# An antibody Fv against mannose-1-phosphate guanylyltransferase

The target is mannose-1-phosphate guanylyltransferase.

Target sequence: MNSTTTKRPWGSFTRFTDNENSTVKLLNINKGEQLSLQYHMKRSEFWRVISGNPEIIIDEQKYDAKEGDEFNVSAESKHRIGAPYDDVVILEISKGDFDENDIVRLEDKYNRV

Starting heavy (HC) and light (LC) variable domains, each numbered sequentially: VH: EVQLQESGPSLVKPSQTLSLTCSVTGDSAALGGQSWIRKFPGNKLEYMGYIKLDGETKYHPSLKSRISITRDTSKNQHYLQLSSVTTEDTATYYCANLYLGYWGEGTLVTVSA VL: DIVLTQSPATLSVTPGDSVSLSCRASQSVSSFLHWYQQKSHESPRLLIKYATTRASGIPSRFSGSGSGTDFTLSINSVETEDFGMYFCQQDLSFPITFGGGTKLEIK

The predicted pose of the binder on its target:
Amino acid sequence: MNSTTTKRPWGSFTRFTDNENSTVKLLNINKGEQLSLQYHMKRSEFWRVISGNPEIIIDEQKYDAKEGDEFNVSAESKHRIGAPYDDVVILEISKGDFDENDIVRLEDKYNRV
Amino acid sequence: EVQLQESGPSLVKPSQTLSLTCSVTGDSAALGGQSWIRKFPGNKLEYMGYIKLDGETKYHPSLKSRISITRDTSKNQHYLQLSSVTTEDTATYYCANLYLGYWGEGTLVTVSA
Amino acid sequence: DIVLTQSPATLSVTPGDSVSLSCRASQSVSSFLHWYQQKSHESPRLLIKYATTRASGIPSRFSGSGSGTDFTLSINSVETEDFGMYFCQQDLSFPITFGGGTKLEIK
């Protein structure tokens, strides 16, 4: 997901989407918990760390992230967000037609289908 | 129900380019991230690189100057090219989907004058 | 690169024995450690994914344990079809790397 920043006399604004189908979520992850390791065939995602210190996996790279860090997750990239140290809040923006069934779970600590 | 099959010449001369094809059949989920791995005499496995459906590639640093992985999604094929081969490139070559654990049968390539 | 060191290099056993194979990583791979079996003239077969999860169709006599740097593949009551090579593999950090393997052979 590419964003653009536009300057104005009063400051600036950054646009993440422009009149397109998108889904925006806040992910609240309790300390000690993590999402499943998964990928999507058809959508990409943008993440911004709103609070906390998540452990983030994208493909074969681990990130120890902090408030304000941003990530782009392409289609077919395996990814996971965990909260090993504190409660974590993530802003997630995904573009296109959101399909909750477009998930391939590679590993799930909670044994969900 | 997913099958991967390597094909290409079994004998290549030093300094030439090794070219292999991986053909994928079965479940469309196996058409995602495709990797090449080789096994040297003595059972040493070396990860070579991958290609995603969007064409993104990532290569082992030791091979980066000699390797190219490409694909043709209309044929469900991806291709390995390794240039400037030496006898040290003699190995069994596999294509694989490592996310899902599917491997081809492997093909032995001997580099010899 | 993350080096995976497998031990022992060769393990000779009688069918019915229970065995443990070790894989040690040069730095933490968290739970991103997978186990493969490769029999003579065959391709690798995924046994255990993410340290502890048995892959689909894998018999319950195979189990995995460990996290971080030290991992174990256990085979309870080895069967004759289990003889062959066993490899660990990590995918937490690029490049993806494999261990040197353990040969499980009949005594």

All structures and binding outcomes here are computed predictions, not laboratory measurements.

## CDR-H3 and CDR-L3

The first variant carries HC Tyr99Phe in CDR-H3. Its predicted affinity decreases relative to the starting design, which serves as the template. Tyr99 packs against target Tyr39, Lys78 and Leu106, and hydrogen-bonds to target Asp59 and the backbone of Glu76 and Lys78. Phenylalanine preserves the packing but, lacking the hydroxyl, makes none of these bonds. The position appears to need a polar tip as well as a ring, and tyrosine stays.

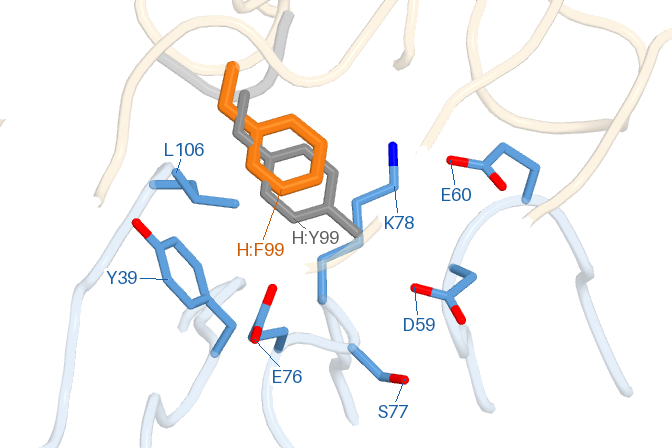
HC Tyr99Phe near target Tyr39, Asp59, Glu76, Lys78 and Leu106, with the old side chain gray, the new one orange and target residues blue. These views use one predicted model apiece and draw its polar contacts as dashes; only those that persist from model to model count as bonds in the text.

In the model, LC Ile96Ser in CDR-L3 seems strongly unfavorable to binding. Ile96 rests against target Glu60, a charged residue whose methylene groups still offer a nonpolar surface. Serine is probably too small and polar to cover it, although the variant yields no reliable complex in which to check. The change is dropped.

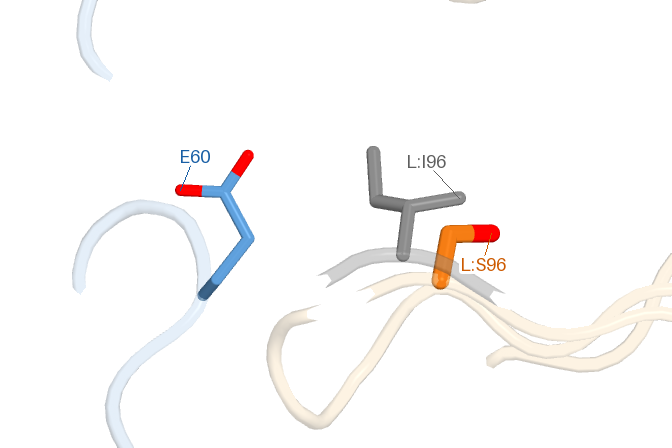
LC Ile96Ser beside target Glu60.

In the LC Ile96Asn variant, predicted recognition of the target is much poorer. Asparagine is closer to isoleucine in size, yet the binding arrangement is again uncertain. Together, these variants suggest that a hydrophobic side chain suits the place beside target Glu60 better than a potential hydrogen-bond partner. The template keeps Ile96.

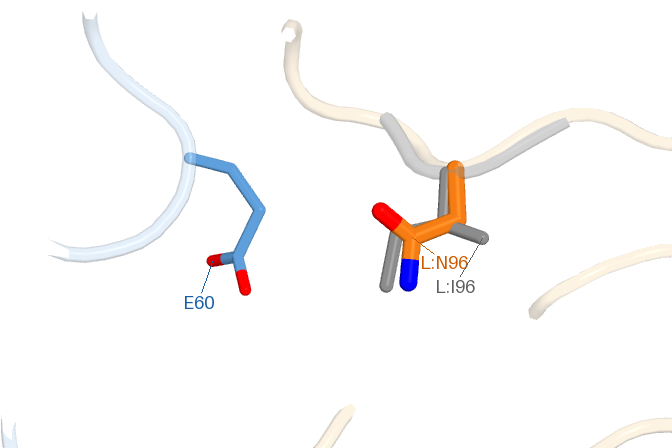
LC Ile96Asn beside target Glu60, with the variant superimposed on the template's pose.

## The heavy-chain loops

Two changes are made together, HC Lys52Arg and HC Tyr99Trp, and the computed outcome is a steep decline in binding. In the template, Lys52 of CDR-H2 forms a salt bridge with target Asp59, lies against Glu76 and hydrogen-bonds to Ser77. Arginine keeps the charge but has a broader head, while tryptophan enlarges the ring at position 99 and removes its hydroxyl. Either could disturb the fit, but no dependable pose emerges and this variant cannot separate them. Neither is kept.

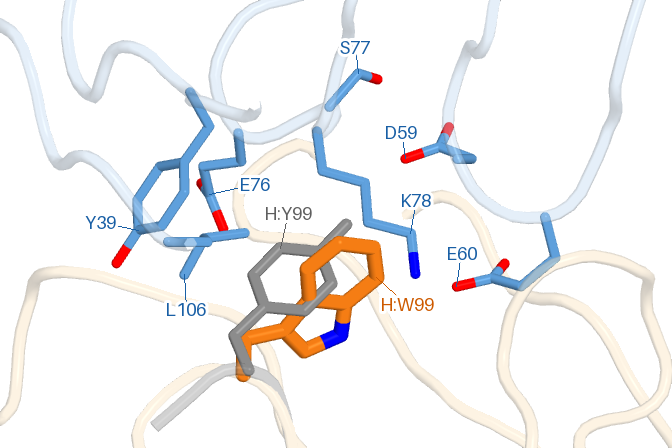
HC Tyr99Trp near target Tyr39, Glu76, Lys78 and Leu106, with the variant superimposed on the template's pose.

Following HC Leu53Phe in CDR-H2, expected affinity falls below that of the template. Leu53 packs against target Met41 and Glu76, and its backbone hydrogen-bonds to Glu76. A rigid aromatic ring may fit here less easily than an aliphatic chain, though the variant's placement is too uncertain to show this. The template is unchanged.

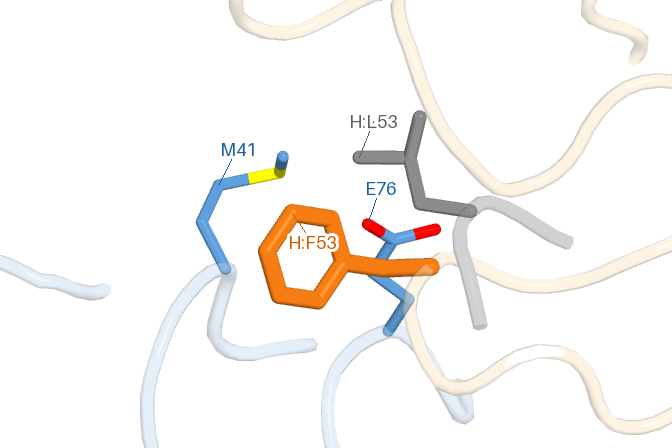
HC Leu53Phe beside target Met41 and Glu76.

Placed in the template, HC Leu100His in CDR-H3 appears favorable to modelled binding. Leucine only grazes target Tyr39 and Leu106, whereas histidine hydrogen-bonds to Tyr39. Exchanging a marginal nonpolar contact for a directed polar one plausibly explains the gain. It comes despite the loss of the bonds from HC Tyr99 to target Asp59 and from the LC Asp91 backbone to target Lys78. This variant becomes the template.

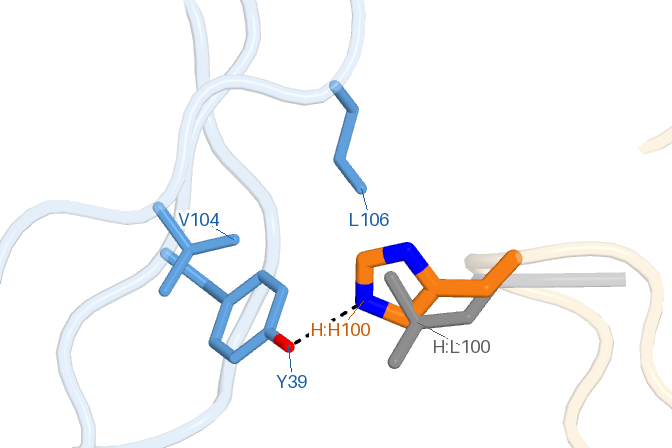
HC Leu100His near target Tyr39, Val104 and Leu106.

## Around target Lys78

With LC Asp91Tyr in CDR-L3, the target is predicted to be recognized far less well. Asp91 forms a salt bridge with target Lys78, the residue against which HC Tyr99 also packs. Tyrosine removes the complementary charge and adds considerable bulk. No credible complex is obtained, so the two effects cannot be told apart. Aspartate is retained.

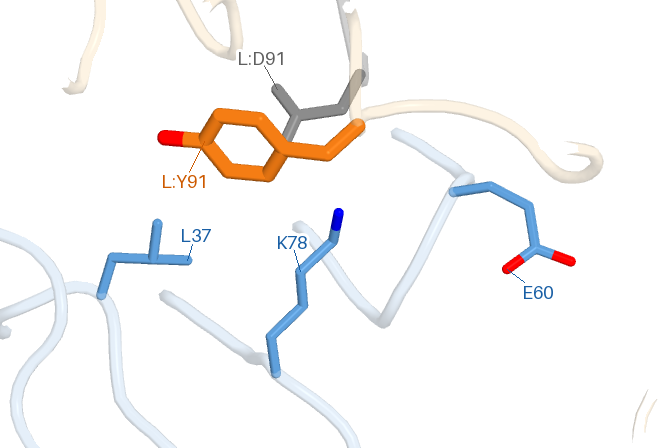
LC Asp91Tyr near target Leu37, Glu60 and Lys78.

HC Tyr99Trp is now made on its own, and the result is a decline in predicted binding. Tryptophan still packs against target Tyr39, Lys78 and Leu106, but the hydrogen bonds to the backbone of Glu76 and Lys78 disappear. The indole has a donor of its own, yet apparently cannot present it where the tyrosine hydroxyl sits. The template keeps Tyr99.

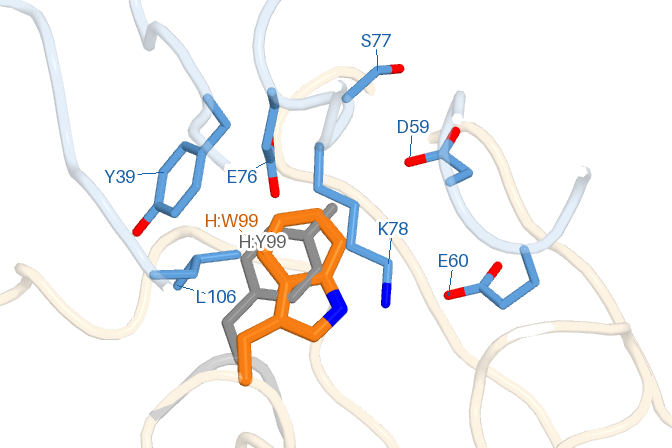
HC Tyr99Trp near target Tyr39, Glu76, Lys78 and Leu106.

## CDR-H2 and the light-chain loops

After HC Tyr50His together with LC Tyr50Val, computed affinity decreases sharply. HC Tyr50, in CDR-H2, only brushes target Asp59 and Glu60, while LC Tyr50, in CDR-L2, packs against target Leu37 and Glu107. Valine would struggle to span that surface, which makes the LC change a reasonable suspect. However, the variant has no trustworthy pose, and the HC change may matter too. Both are discarded.

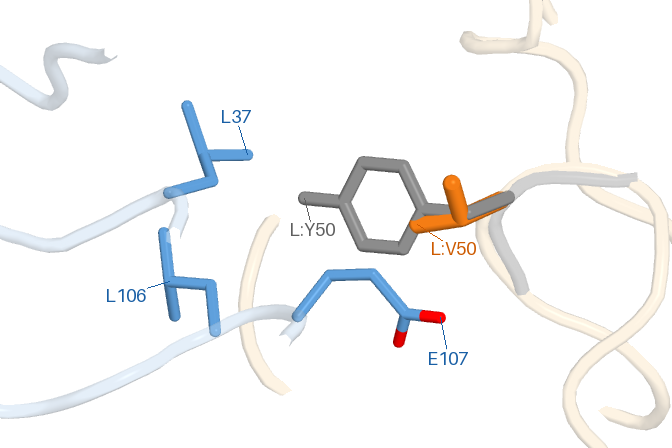
LC Tyr50Val near target Leu37, Leu106 and Glu107, with the variant superimposed on the template's pose.

The combination of HC Lys52Ala and LC Ser93Arg seems highly unfavorable to predicted binding. Alanine cannot reproduce the lysine's salt bridge to target Asp59, its packing on Glu76 or its hydrogen bond to Ser77. Ser93, in CDR-L3, makes only glancing contact with target Glu60, and an arginine there could in principle pair with the carboxylate. The model cannot place this variant with confidence, so neither change can be judged alone, and neither is carried forward.

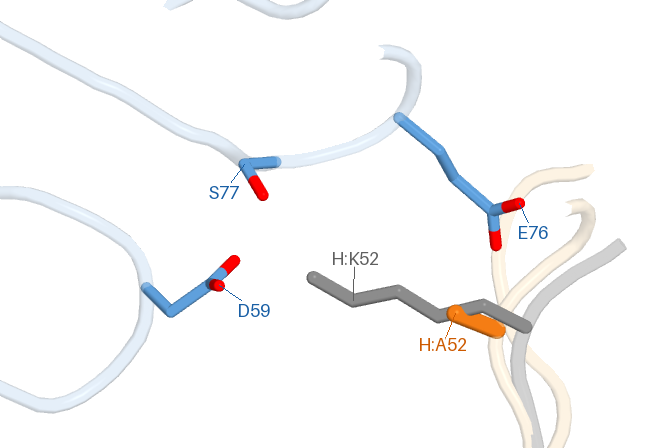
HC Lys52Ala near target Asp59, Glu76 and Ser77, with the variant superimposed on the template's pose.

## Target Lys78 and the neighboring strands

In the LC Asp91Lys variant, modelled recognition is much poorer. The change replaces the salt-bridge partner of target Lys78 with a like charge, and no well-defined complex results. Tyrosine and lysine differ greatly, but both lack the carboxylate and both are larger than aspartate. A compact acid therefore seems the best match, and Asp91 stays.

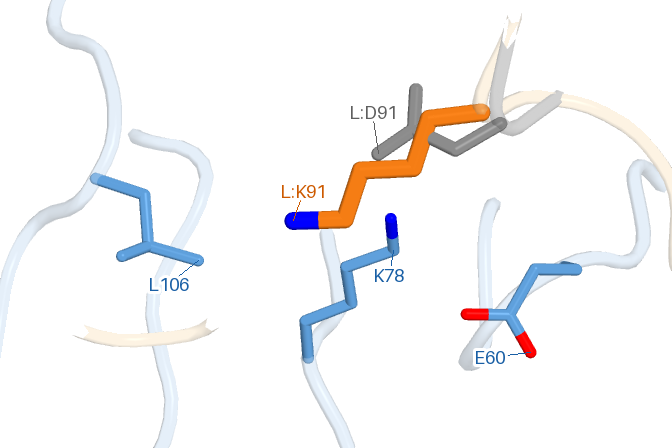
LC Asp91Lys near target Glu60, Lys78 and Leu106, with the variant superimposed on the template's pose.

The next change is HC Tyr99Glu, and the outcome is a decline in expected binding. Glutamate forms a salt bridge with target Lys78 and still packs against Leu106. It gives up the packing on target Tyr39 and Lys78 and the hydrogen bonds to the target backbone, and it brings a negative charge close to target Glu60. The new ion pair apparently does not repay these costs, so the change is set aside.

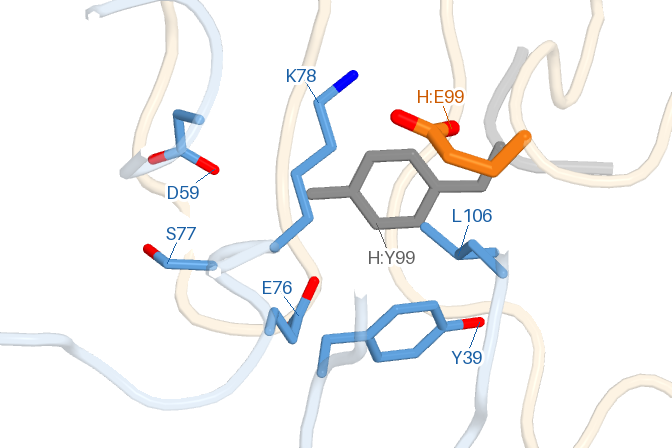
HC Tyr99Glu near target Tyr39, Glu76, Lys78 and Leu106.

Following LC Phe32Gln in CDR-L1, predicted affinity drops far below the template's. Phe32 packs against Leu37, Ile57 and Arg80 on the target's strands, where a flat ring suits both the aliphatic side chains and the long arginine. Glutamine makes only faint contact with target Leu37, Ile57 and Lys78. LC Leu92 gains packing against target Ile57, but this seems a poor substitute for the ring. Phenylalanine is retained.

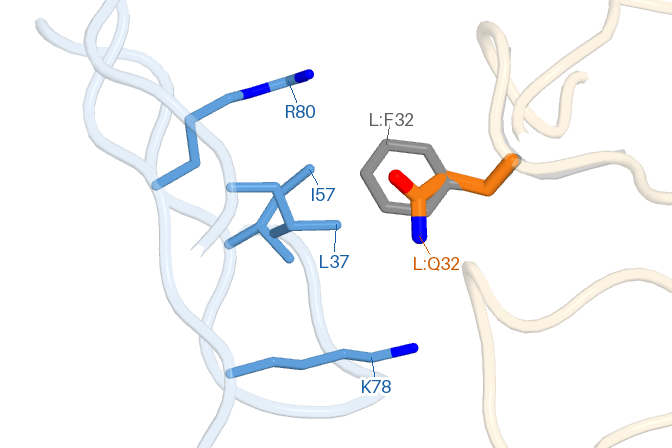
LC Phe32Gln near target Leu37, Ile57, Lys78 and Arg80.

HC Tyr99Phe, placed this time in the template containing HC His100, appears strongly unfavorable to computed binding. As before, the ring packing survives and the hydrogen bonds to the backbone of target Glu76 and Lys78 are lost. Elsewhere, the LC Asp91 backbone regains its bond to target Lys78, while LC Leu92 loses a main-chain bond with target Gln61. The contacts do not clearly explain why the penalty is larger here. Every replacement tried alone at HC position 99 loses the bonds to the target backbone, which argues for their importance. Tyr99 remains.

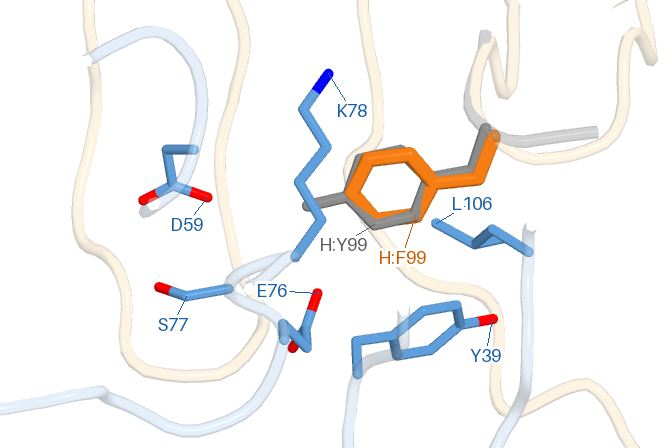
HC Tyr99Phe near target Tyr39, Glu76, Lys78 and Leu106.

## The target's acidic residues

In the HC Gly33Arg variant, predicted recognition of the target is better. Gly33, in CDR-H1, offers only a backbone hydrogen bond to target Glu76. Arginine keeps that bond and adds salt bridges with target Asp59 and Glu60, neighboring loop residues well suited to a long, positively charged side chain.

The surroundings adjust too: HC Lys52 gains a hydrogen bond to target Ser74, and the bonds from HC Tyr99 to target Asp59 and from the LC Asp91 backbone to target Lys78 return. The added charge pairing is the likeliest source of the gain, and this variant becomes the template.

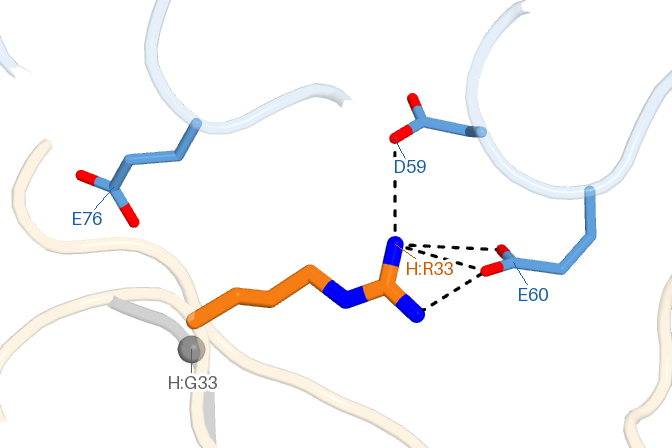
HC Gly33Arg near target Asp59, Glu60 and Glu76.

HC Leu53Lys and LC Thr53Asn are introduced together, and the modelled outcome is an improvement in binding. HC Lys53 keeps the leucine's packing against target Met41 and Glu76 and its backbone bond to Glu76. Its flexible chain may fit where phenylalanine seemed not to, and its charge suits an acidic neighborhood, although it forms no salt bridge. In CDR-L2, LC Thr53 hydrogen-bonds to target Glu107, whereas asparagine scarcely reaches it.

Elsewhere, the backbones of HC Ala30 and Leu31 gain hydrogen bonds to target Tyr39, and HC Lys52 gains one to the backbone of target Ala75. HC Lys52 and Tyr99 both lose their bonds to target Asp59. The benefit may lie in this rearrangement, and neither change can be credited alone. Both enter the template.

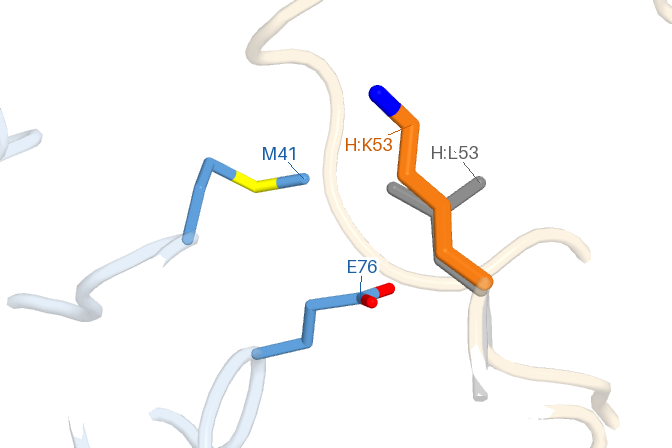
HC Leu53Lys beside target Met41 and Glu76.

Following HC Arg33Asn together with LC Tyr50Phe, expected affinity decreases greatly. Asparagine only skims target Asp59 and Glu76, losing the arginine's salt bridges and backbone hydrogen bond, though also removing a like charge near target Lys78. LC Phe50 packs against target Leu37, Leu106 and Glu107 just as tyrosine does.

Hydrogen bonds appear from the HC Gly32 backbone to target Tyr39 and from HC Tyr50 to target Glu60. HC Lys52 recovers its salt bridge with target Asp59 but loses its bond to Ala75. HC Lys53 no longer packs on target Met41, and LC Leu92 loses its bond with target Gln61. The contacts point toward the loss of arginine as the main cause, but the LC change is not tested alone. Neither is kept.

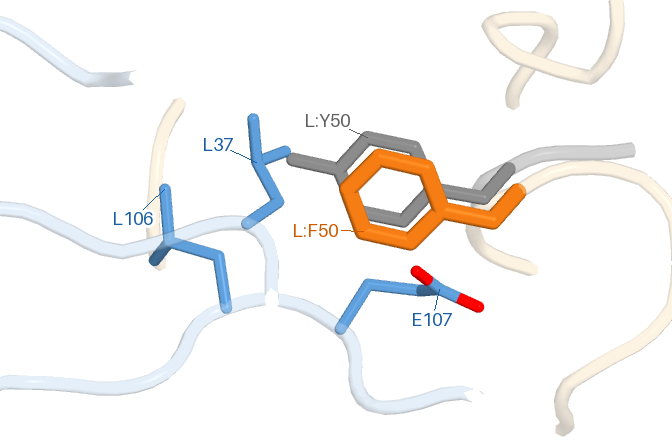
LC Tyr50Phe near target Leu37, Leu106 and Glu107.

## The assembled interface

The best design carries HC Gly33Arg, Leu53Lys and Leu100His, together with LC Thr53Asn. It is predicted to bind far better than the starting design, and its interface is modelled with confidence.

Final sequence: VH: EVQLQESGPSLVKPSQTLSLTCSVTGDSAALGRQSWIRKFPGNKLEYMGYIKKDGETKYHPSLKSRISITRDTSKNQHYLQLSSVTTEDTATYYCANLYHGYWGEGTLVTVSA VL: DIVLTQSPATLSVTPGDSVSLSCRASQSVSSFLHWYQQKSHESPRLLIKYATNRASGIPSRFSGSGSGTDFTLSINSVETEDFGMYFCQQDLSFPITFGGGTKLEIK

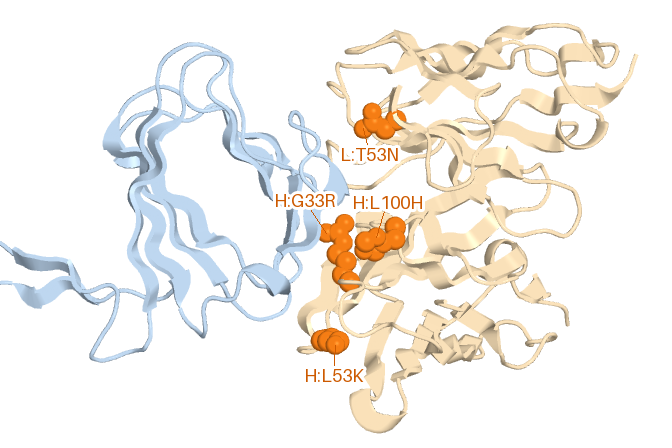
The whole final complex, with the target pale blue, the binder pale orange and side chains that differ from the start as orange spheres.

## What the target asks of a binder

The predictions favor positive charge facing the target's acidic loops. HC Arg33 pairs with target Asp59 and Glu60, while HC Lys52 hydrogen-bonds to target Ser74, Ala75 and Ser77. Lys52 is replaced only alongside other changes, so its individual worth is less certain. At HC position 53, a flexible chain appears to suit target Met41 and Glu76 better than a ring.

Around target Lys78, the models favor aspartate at LC position 91 and tyrosine at HC position 99, where the ring packs and the hydroxyl reaches the target backbone. Target Tyr39 is better served by a hydrogen-bonding histidine at HC position 100 than by leucine.

Nonpolar packing completes the interface: LC Phe32 against target Leu37, Ile57 and Arg80, LC Ile96 against target Glu60, and probably an aromatic ring at LC position 50 against target Leu37, Leu106 and Glu107.

The predictions argue against polar replacements for LC Phe32 or Ile96, a bulky or basic residue at LC position 91, and trading the ring and hydroxyl of HC Tyr99 for packing or charge alone.